Nanobody substitutions against an Archaeoglobales KH-domain protein

The target is a putative RNA-binding protein from Archaeoglobales, possibly ribosomal, that contains a KH domain; the sequence used may be just one domain. Target sequence: MRKSLPERISTINIGKNGLTENVIKEINFQLEKRGVVKVKLLRSFRESTGRDRKELAREVEKNINGRLVSLRGMVLTFVK

The site spans a loop at L5 to I9, a helix end at L31 to R34, G35, K80, and strands bearing V36, K38, R67, V69, S70, R72, T77 and V79. The binder is a nanobody, and both chains are numbered sequentially. Starting sequence: EVQLVESGGGLVQAGGSLRLSCVASGITLSDYSLAWYRQPPGNERDWVATIVDDATAYADSVKGRFTVSRDNAKNTLYLQMNSLEPEDTATYYCWDGDNDIWGQGTLVTVSS

The predicted pose of the binder on its target:
């Protein structure tokens, strides 16, 4: 019997509210359950900070229990 | 479409080793986010290991004992399982997270 899981790797959006505690919690949950998570840096987030995507990627990485393995456009992939 | 077929399961004694294979086939061959899961009898399916490109991650319960790897030329995902314990007894599934495809599973039974 197969336990039901989400059909795809979830993509978690970071928007105008930024890297909130709830966003960090959701990212860590996916890392624990799948060993991988995708995070999209929405335009509202990027424009509000004025920082480039590499700086934002490093900020996300240091606040979660994973490591960055891919940066394609504005989508980050982290693994546990 | 991508199809996943696991093999390599069987009966092994505690302390032994086993290598599982998962052959992918279909019309799309690209860099996959691939994982191994396992379902112990009567229990939920648990994450075991993930590979994205050449990066790997492991559940705490298998870290140091299991190694996931991939041969993209053969569209094959591997799970090398060392120092097997009875608690590793489960049906092992491979998963392609990008295409949301599961294999049929291969049974691993670890006896004491």
């Amino acid at each position: 019997m197969r336990k039901s899981l989400p059909e795809r790797i979830s993509t978690i959006n970071i928007g105008k509210n930024g890297l909130t505690e709830n966003v960090i919690k959701e990212i860590n949950f996916q890392l624990e359950k799948r060993g991988v998570v995708k995070v999209k840096l929405l335009r509202s987030f990027r424009e509000s900070t004025g920082r480039d995507r590499k700086e934002l990627a490093r900020e996300v990485e240091k606040n979660i229990n994973g490591r960055l393995v891919s940066l394609r456009g504005m989508v980050l992939t982290f693994v546990k | 479409e991508v199809q996943l077929v696991e093999s390599g399961g069987g009966l092994v004694q505690a302390g032994g080793s086993l290598r599982l294979s998962c052959v992918a086939s279909g019309i799309t061959l690209s860099d996959y986010s691939l994982a191994w899961y396992r379902q112990p009898p009567g229990n939920e399916r648990d994450w075991v290991a993930t590979i994205v490109d050449d990066a790997t991650a492991y559940a705490d319960s298998v870290k140091g004992r299991f190694t996931v790897s991939r041969d993209n030329a053969k569209n094959t995902l591997y799970l090398q399982m060392n120092s097997l314990e009875p608690e590793d007894t489960a049906t092992y599934y491979c998963w392609d997270g990008d295409n949301d495809i599961w294999g049929q599973g291969t049974l691993v039974t670890v006896s004491s």

All structures and outcomes here are computed, and none is measured. Each mutant is compared with the parent sequence, meaning the best design up to that point.

G97H changes a glycine in the binder's CDR3 that makes a backbone-to-backbone hydrogen bond with target I9. The mutant underperforms in silico. Histidine touches target I9, V36 and K38, but that bond disappears, as do those from binder Y37 and T50 to the target's helix end. The added bulk probably shifts the binder.

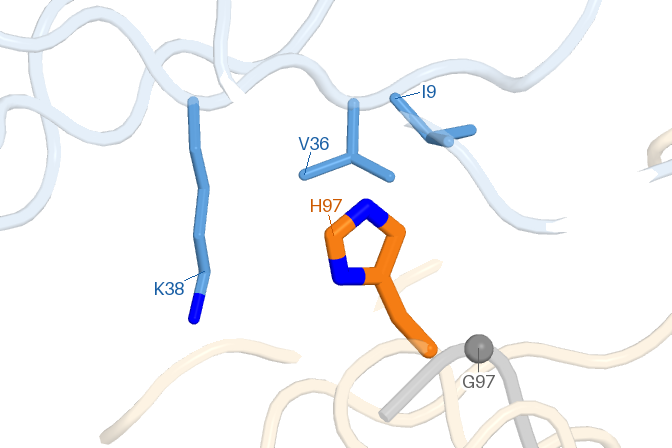
G97H near target I9, V36 and K38, with the old side chain gray, the new one orange and target residues blue. Dashes in these pictures mark polar contacts in a single prediction; the text goes by what most predictions agree on, which may be fewer bonds.

A55I replaces a CDR2 alanine resting against target V69. The substitution is predicted to be severely damaging. The binder can no longer be placed reliably, so the cause is uncertain, though the space may be too tight for isoleucine.

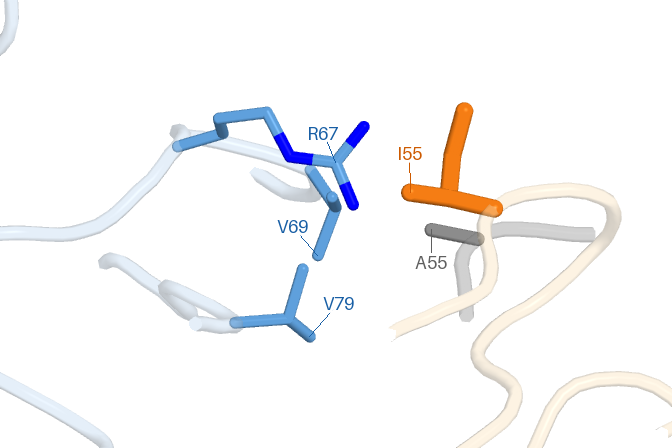
A55I with target R67, V69 and V79.

V52I and G97Y together alter the CDR2 valine touching target V69 and V79 and the glycine bonded to target I9. The modelled interface deteriorates sharply, leaving no dependable binding geometry. Both substitutions add bulk, and either could be responsible.

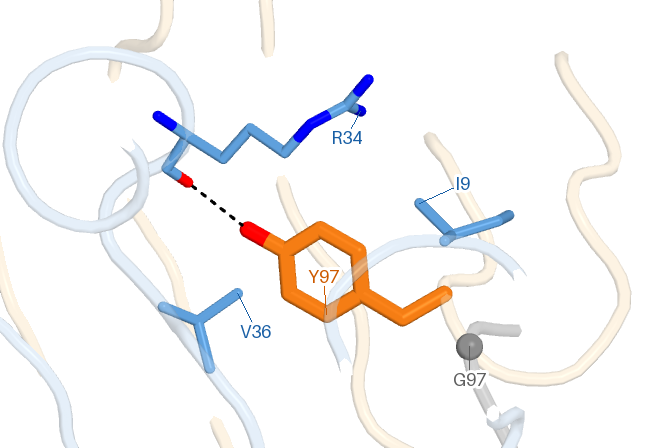
G97Y with target I9, R34 and V36.

T50V comes with D100N. Binder T50, in CDR2, hydrogen-bonds to the backbone of target R34 and touches G35 and V36, while D100, in CDR3, lies against target E7 and R8. The modelled interaction gets stronger, and this mutant becomes the parent sequence. V50 contacts target V36 and V79, and N100 keeps the same neighbours. The gain comes despite lost polar contacts, including the salt bridge from binder D60 to target K80. Valine may suit the nonpolar patch, and asparagine removes a negative charge beside target E7, but their contributions cannot be separated.

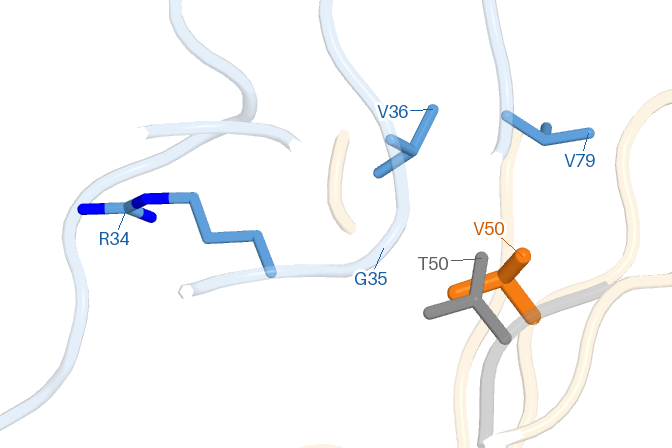
T50V with target R34, G35, V36 and V79.

S33I changes a CDR1 serine that only grazes target I9 and K38. This is predicted to be advantageous and is carried forward. Isoleucine reaches target I9, V36 and K38, probably filling space that serine leaves empty. Binder Y32 also gains contacts with target K38, R72 and T77, while binder G97 loses its bond to I9, which therefore seems dispensable.

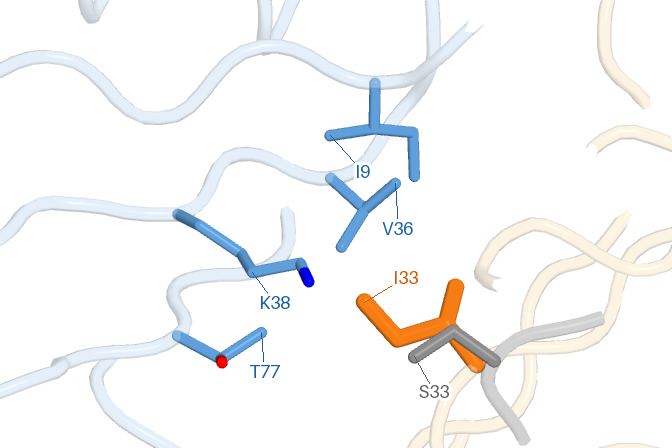
S33I with target I9, V36, K38 and T77.

D31S and Y32Q are neighbours in CDR1. D31 brushes target R72, and Y32 lies against target K38, R72 and T77, hydrogen-bonding to the threonine. The mutant outperforms in silico and becomes the parent sequence. S31 makes no lasting contact, while Q32 touches target R72 and hydrogen-bonds to S70, a bond that binder D53 gives up. Binder D98 loses its salt bridge to target K38. Glutamine may fit this polar patch better, although neither substitution is tested alone.

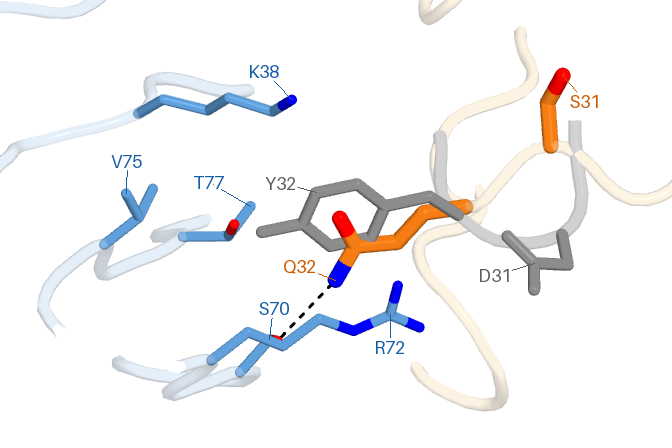
Y32Q and D31S with target K38, S70, R72 and T77.

Q32L and V52Y replace the glutamine bonded to target S70 and the valine now touching target V69, T77 and V79. The pair is expected to hurt and is dropped. Leucine, whose side chain cannot hydrogen-bond, finds no steady partner. Tyrosine meets target S70 and T77 but leaves V69 and V79, so both positions plausibly contribute.

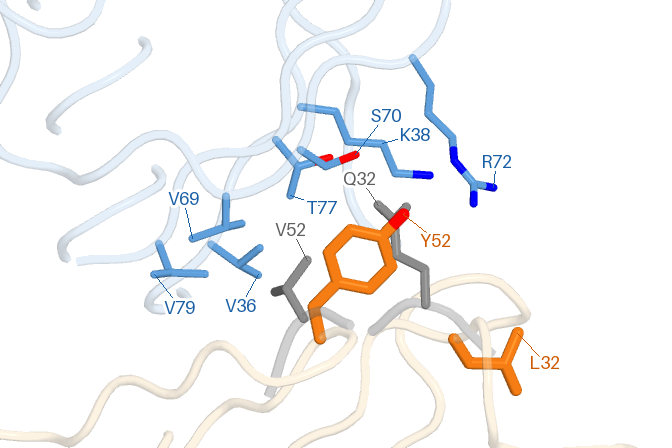
V52Y and Q32L with target V69, S70, R72, T77 and V79.

D53F and D98G remove a CDR2 aspartate that forms a salt bridge with target R72 and a CDR3 aspartate in faint contact with target R8 and K38. The modelled interaction gets much weaker. F53 touches target S70, G98 makes no regular contact, and binder Q32 loses its hold on S70 and R72. The broken salt bridge is a likely cause, though less negative charge near this basic surface may matter generally.

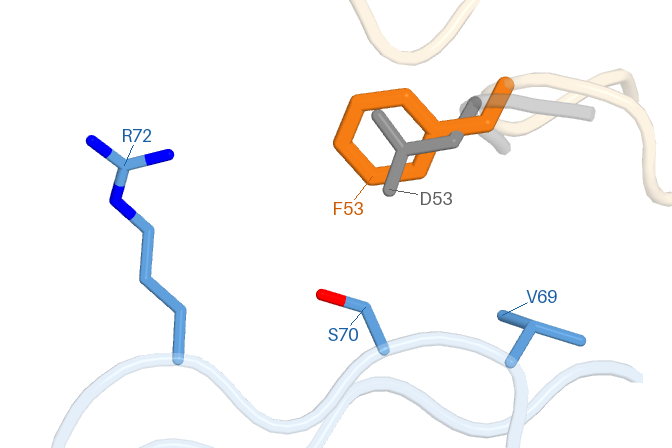
D53F with target V69, S70 and R72.

A57E and N100Q alter a CDR2 alanine against target V79 and the asparagine that now hydrogen-bonds to the backbone of target E7. The mutant underperforms in silico. E57 gains a salt bridge with target R67 and touches V79 and K80, while Q100 leaves E7 for the backbone of R8. The contacts do not clearly explain the decline.

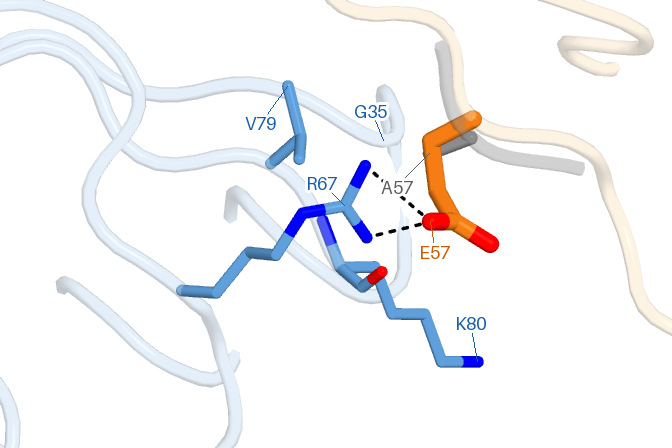
A57E with target R67, V79 and K80.

V50I and D53G change the valine on target V36 and the aspartate paired with target R72. The combination is predicted to be highly damaging. I50 touches target G35 and V36, but G53 has no stable partner, and the bond from binder Q32 to target S70 is lost. The resemblance to the D53F mutant points toward the aspartate, without clearing I50.

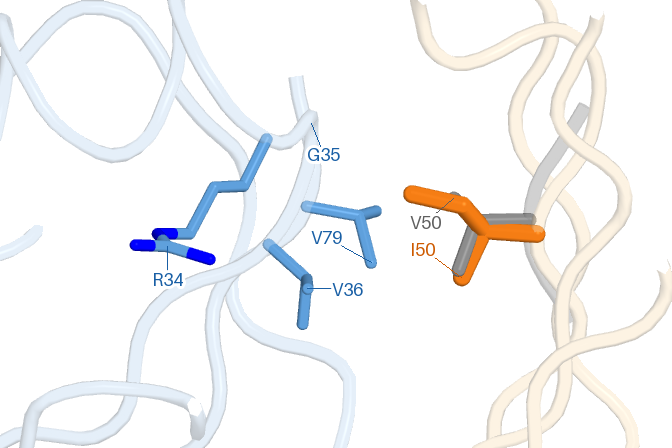
V50I with target R34, G35, V36 and V79.

I33V and A57M replace the isoleucine against target V36 and K38 and the alanine against target V79. The modelled interface deteriorates greatly. V33 touches target I9 and V36 but misses K38, M57 moves to target K80, and binder T56 loses its backbone bond to target R67. Valine may be too short, or methionine may displace CDR2.

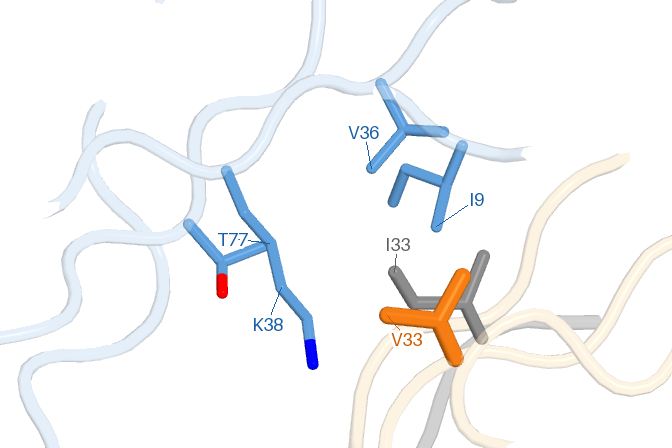
I33V with target I9, V36 and K38.

V52F alone changes the valine seated among target V69, T77 and V79. The modelled interaction gets weaker. Like tyrosine, phenylalanine meets target S70 and T77 and abandons both valines, and binder Q32 loses its contacts. An aromatic ring appears too large for this spot.

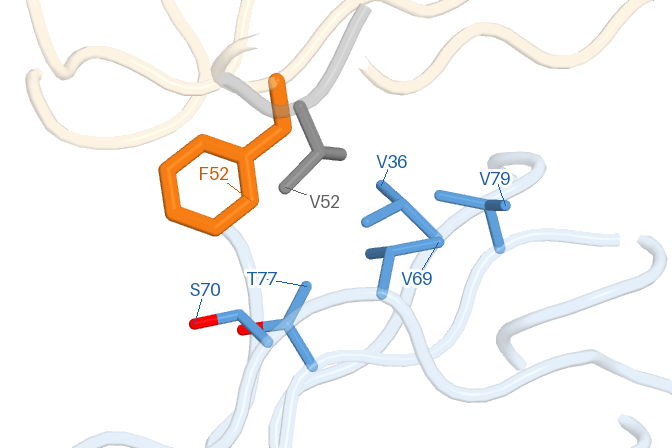
V52F with target V69, S70, T77 and V79.

I33M and N100K alter the isoleucine on target V36 and K38 and the asparagine bonded to target E7. This mutant is expected to hurt binding. Methionine keeps those contacts and adds target I9, whereas lysine loses E7 and scarcely reaches R8. The lost bond and a positive charge near target R8 are plausible causes, though methionine's flexibility could also cost something.

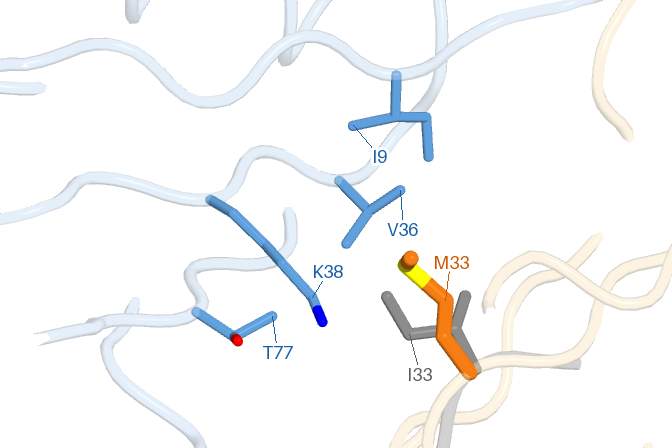
I33M with target I9, V36 and K38.

V52I and A57P change binder residues that both touch target V79. The mutant underperforms badly in silico, and no trustworthy complex emerges. Proline may distort the backbone, but V52I is shared with an earlier mutant that behaves similarly, so it is also suspect.

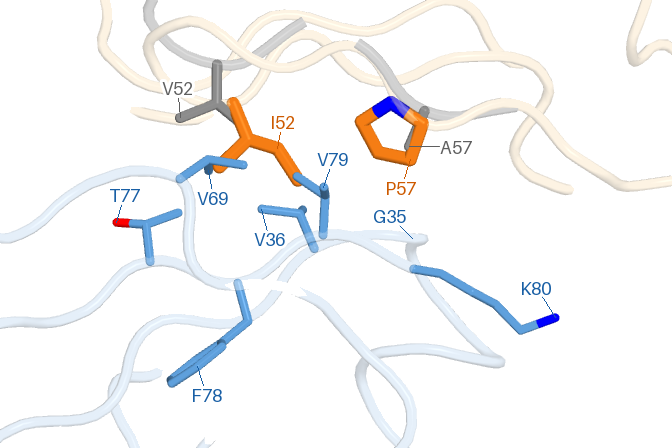
V52I and A57P, laid onto the earlier design's pose, with target V69, T77 and V79.

N100S shortens the asparagine that lies against target E7 and R8 and bonds to the E7 backbone. It is predicted to be tolerated, with no clear gain, so the parent sequence stays. Serine hydrogen-bonds to the backbone of both residues, suggesting that a small, neutral polar group is enough.

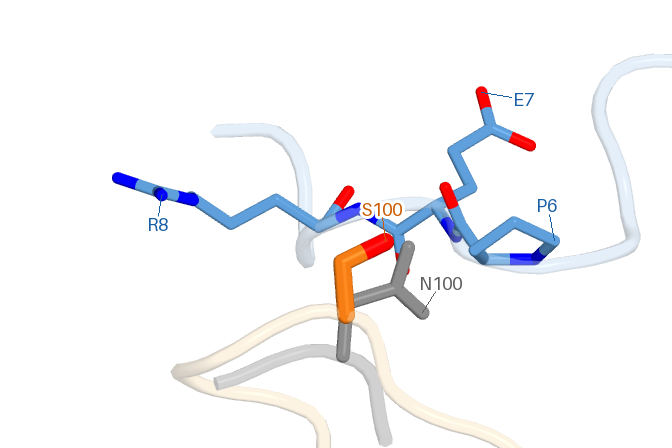
N100S with target P6, E7 and R8.

T56Q changes a CDR2 threonine whose backbone hydrogen-bonds to target R67. The modelled interface is about as good as before, and the substitution is not kept. The bond persists, presumably because it does not involve the side chain.

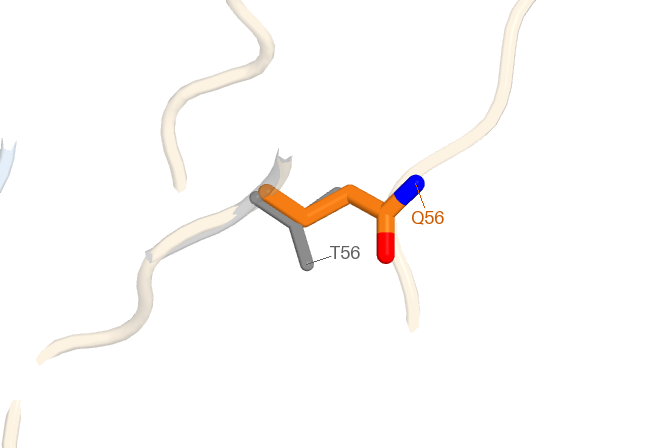
T56Q, with no target residue close enough to be drawn.

The best design carries D31S, Y32Q, S33I, T50V and D100N. It far outperforms the starting nanobody in silico, and its interface is predicted with confidence. Final sequence: EVQLVESGGGLVQAGGSLRLSCVASGITLSSQILAWYRQPPGNERDWVAVIVDDATAYADSVKGRFTVSRDNAKNTLYLQMNSLEPEDTATYYCWDGDNNIWGQGTLVTVSS

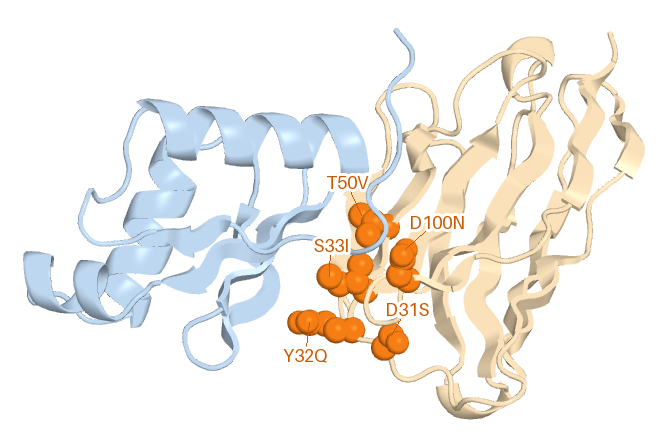
The final complex, with the target pale blue, the binder pale orange and side chains that differ from the start as orange spheres.

The predictions favor compact nonpolar side chains over the target's strands: binder I33 on V36 and K38, V50 on V36, V52 among V69, T77 and V79, and alanines at 55 and 57 on V69 and V79. Alongside them, binder W47 covers the target's helix end and W95 touches I9, although neither is varied here.

Around this core, the predictions favor polar partners: binder Q32 for target S70, D53 for target R72, and a small neutral hydrogen-bonding residue, asparagine or serine, at binder position 100 for the E7 and R8 loop. Binder position 56 reaches target R67 through its backbone and accepts threonine or glutamine. The predictions argue against added bulk at binder positions 52, 55 and 97 and, on the evidence of paired substitutions only, against removing D53, replacing A57 or lengthening residue 100.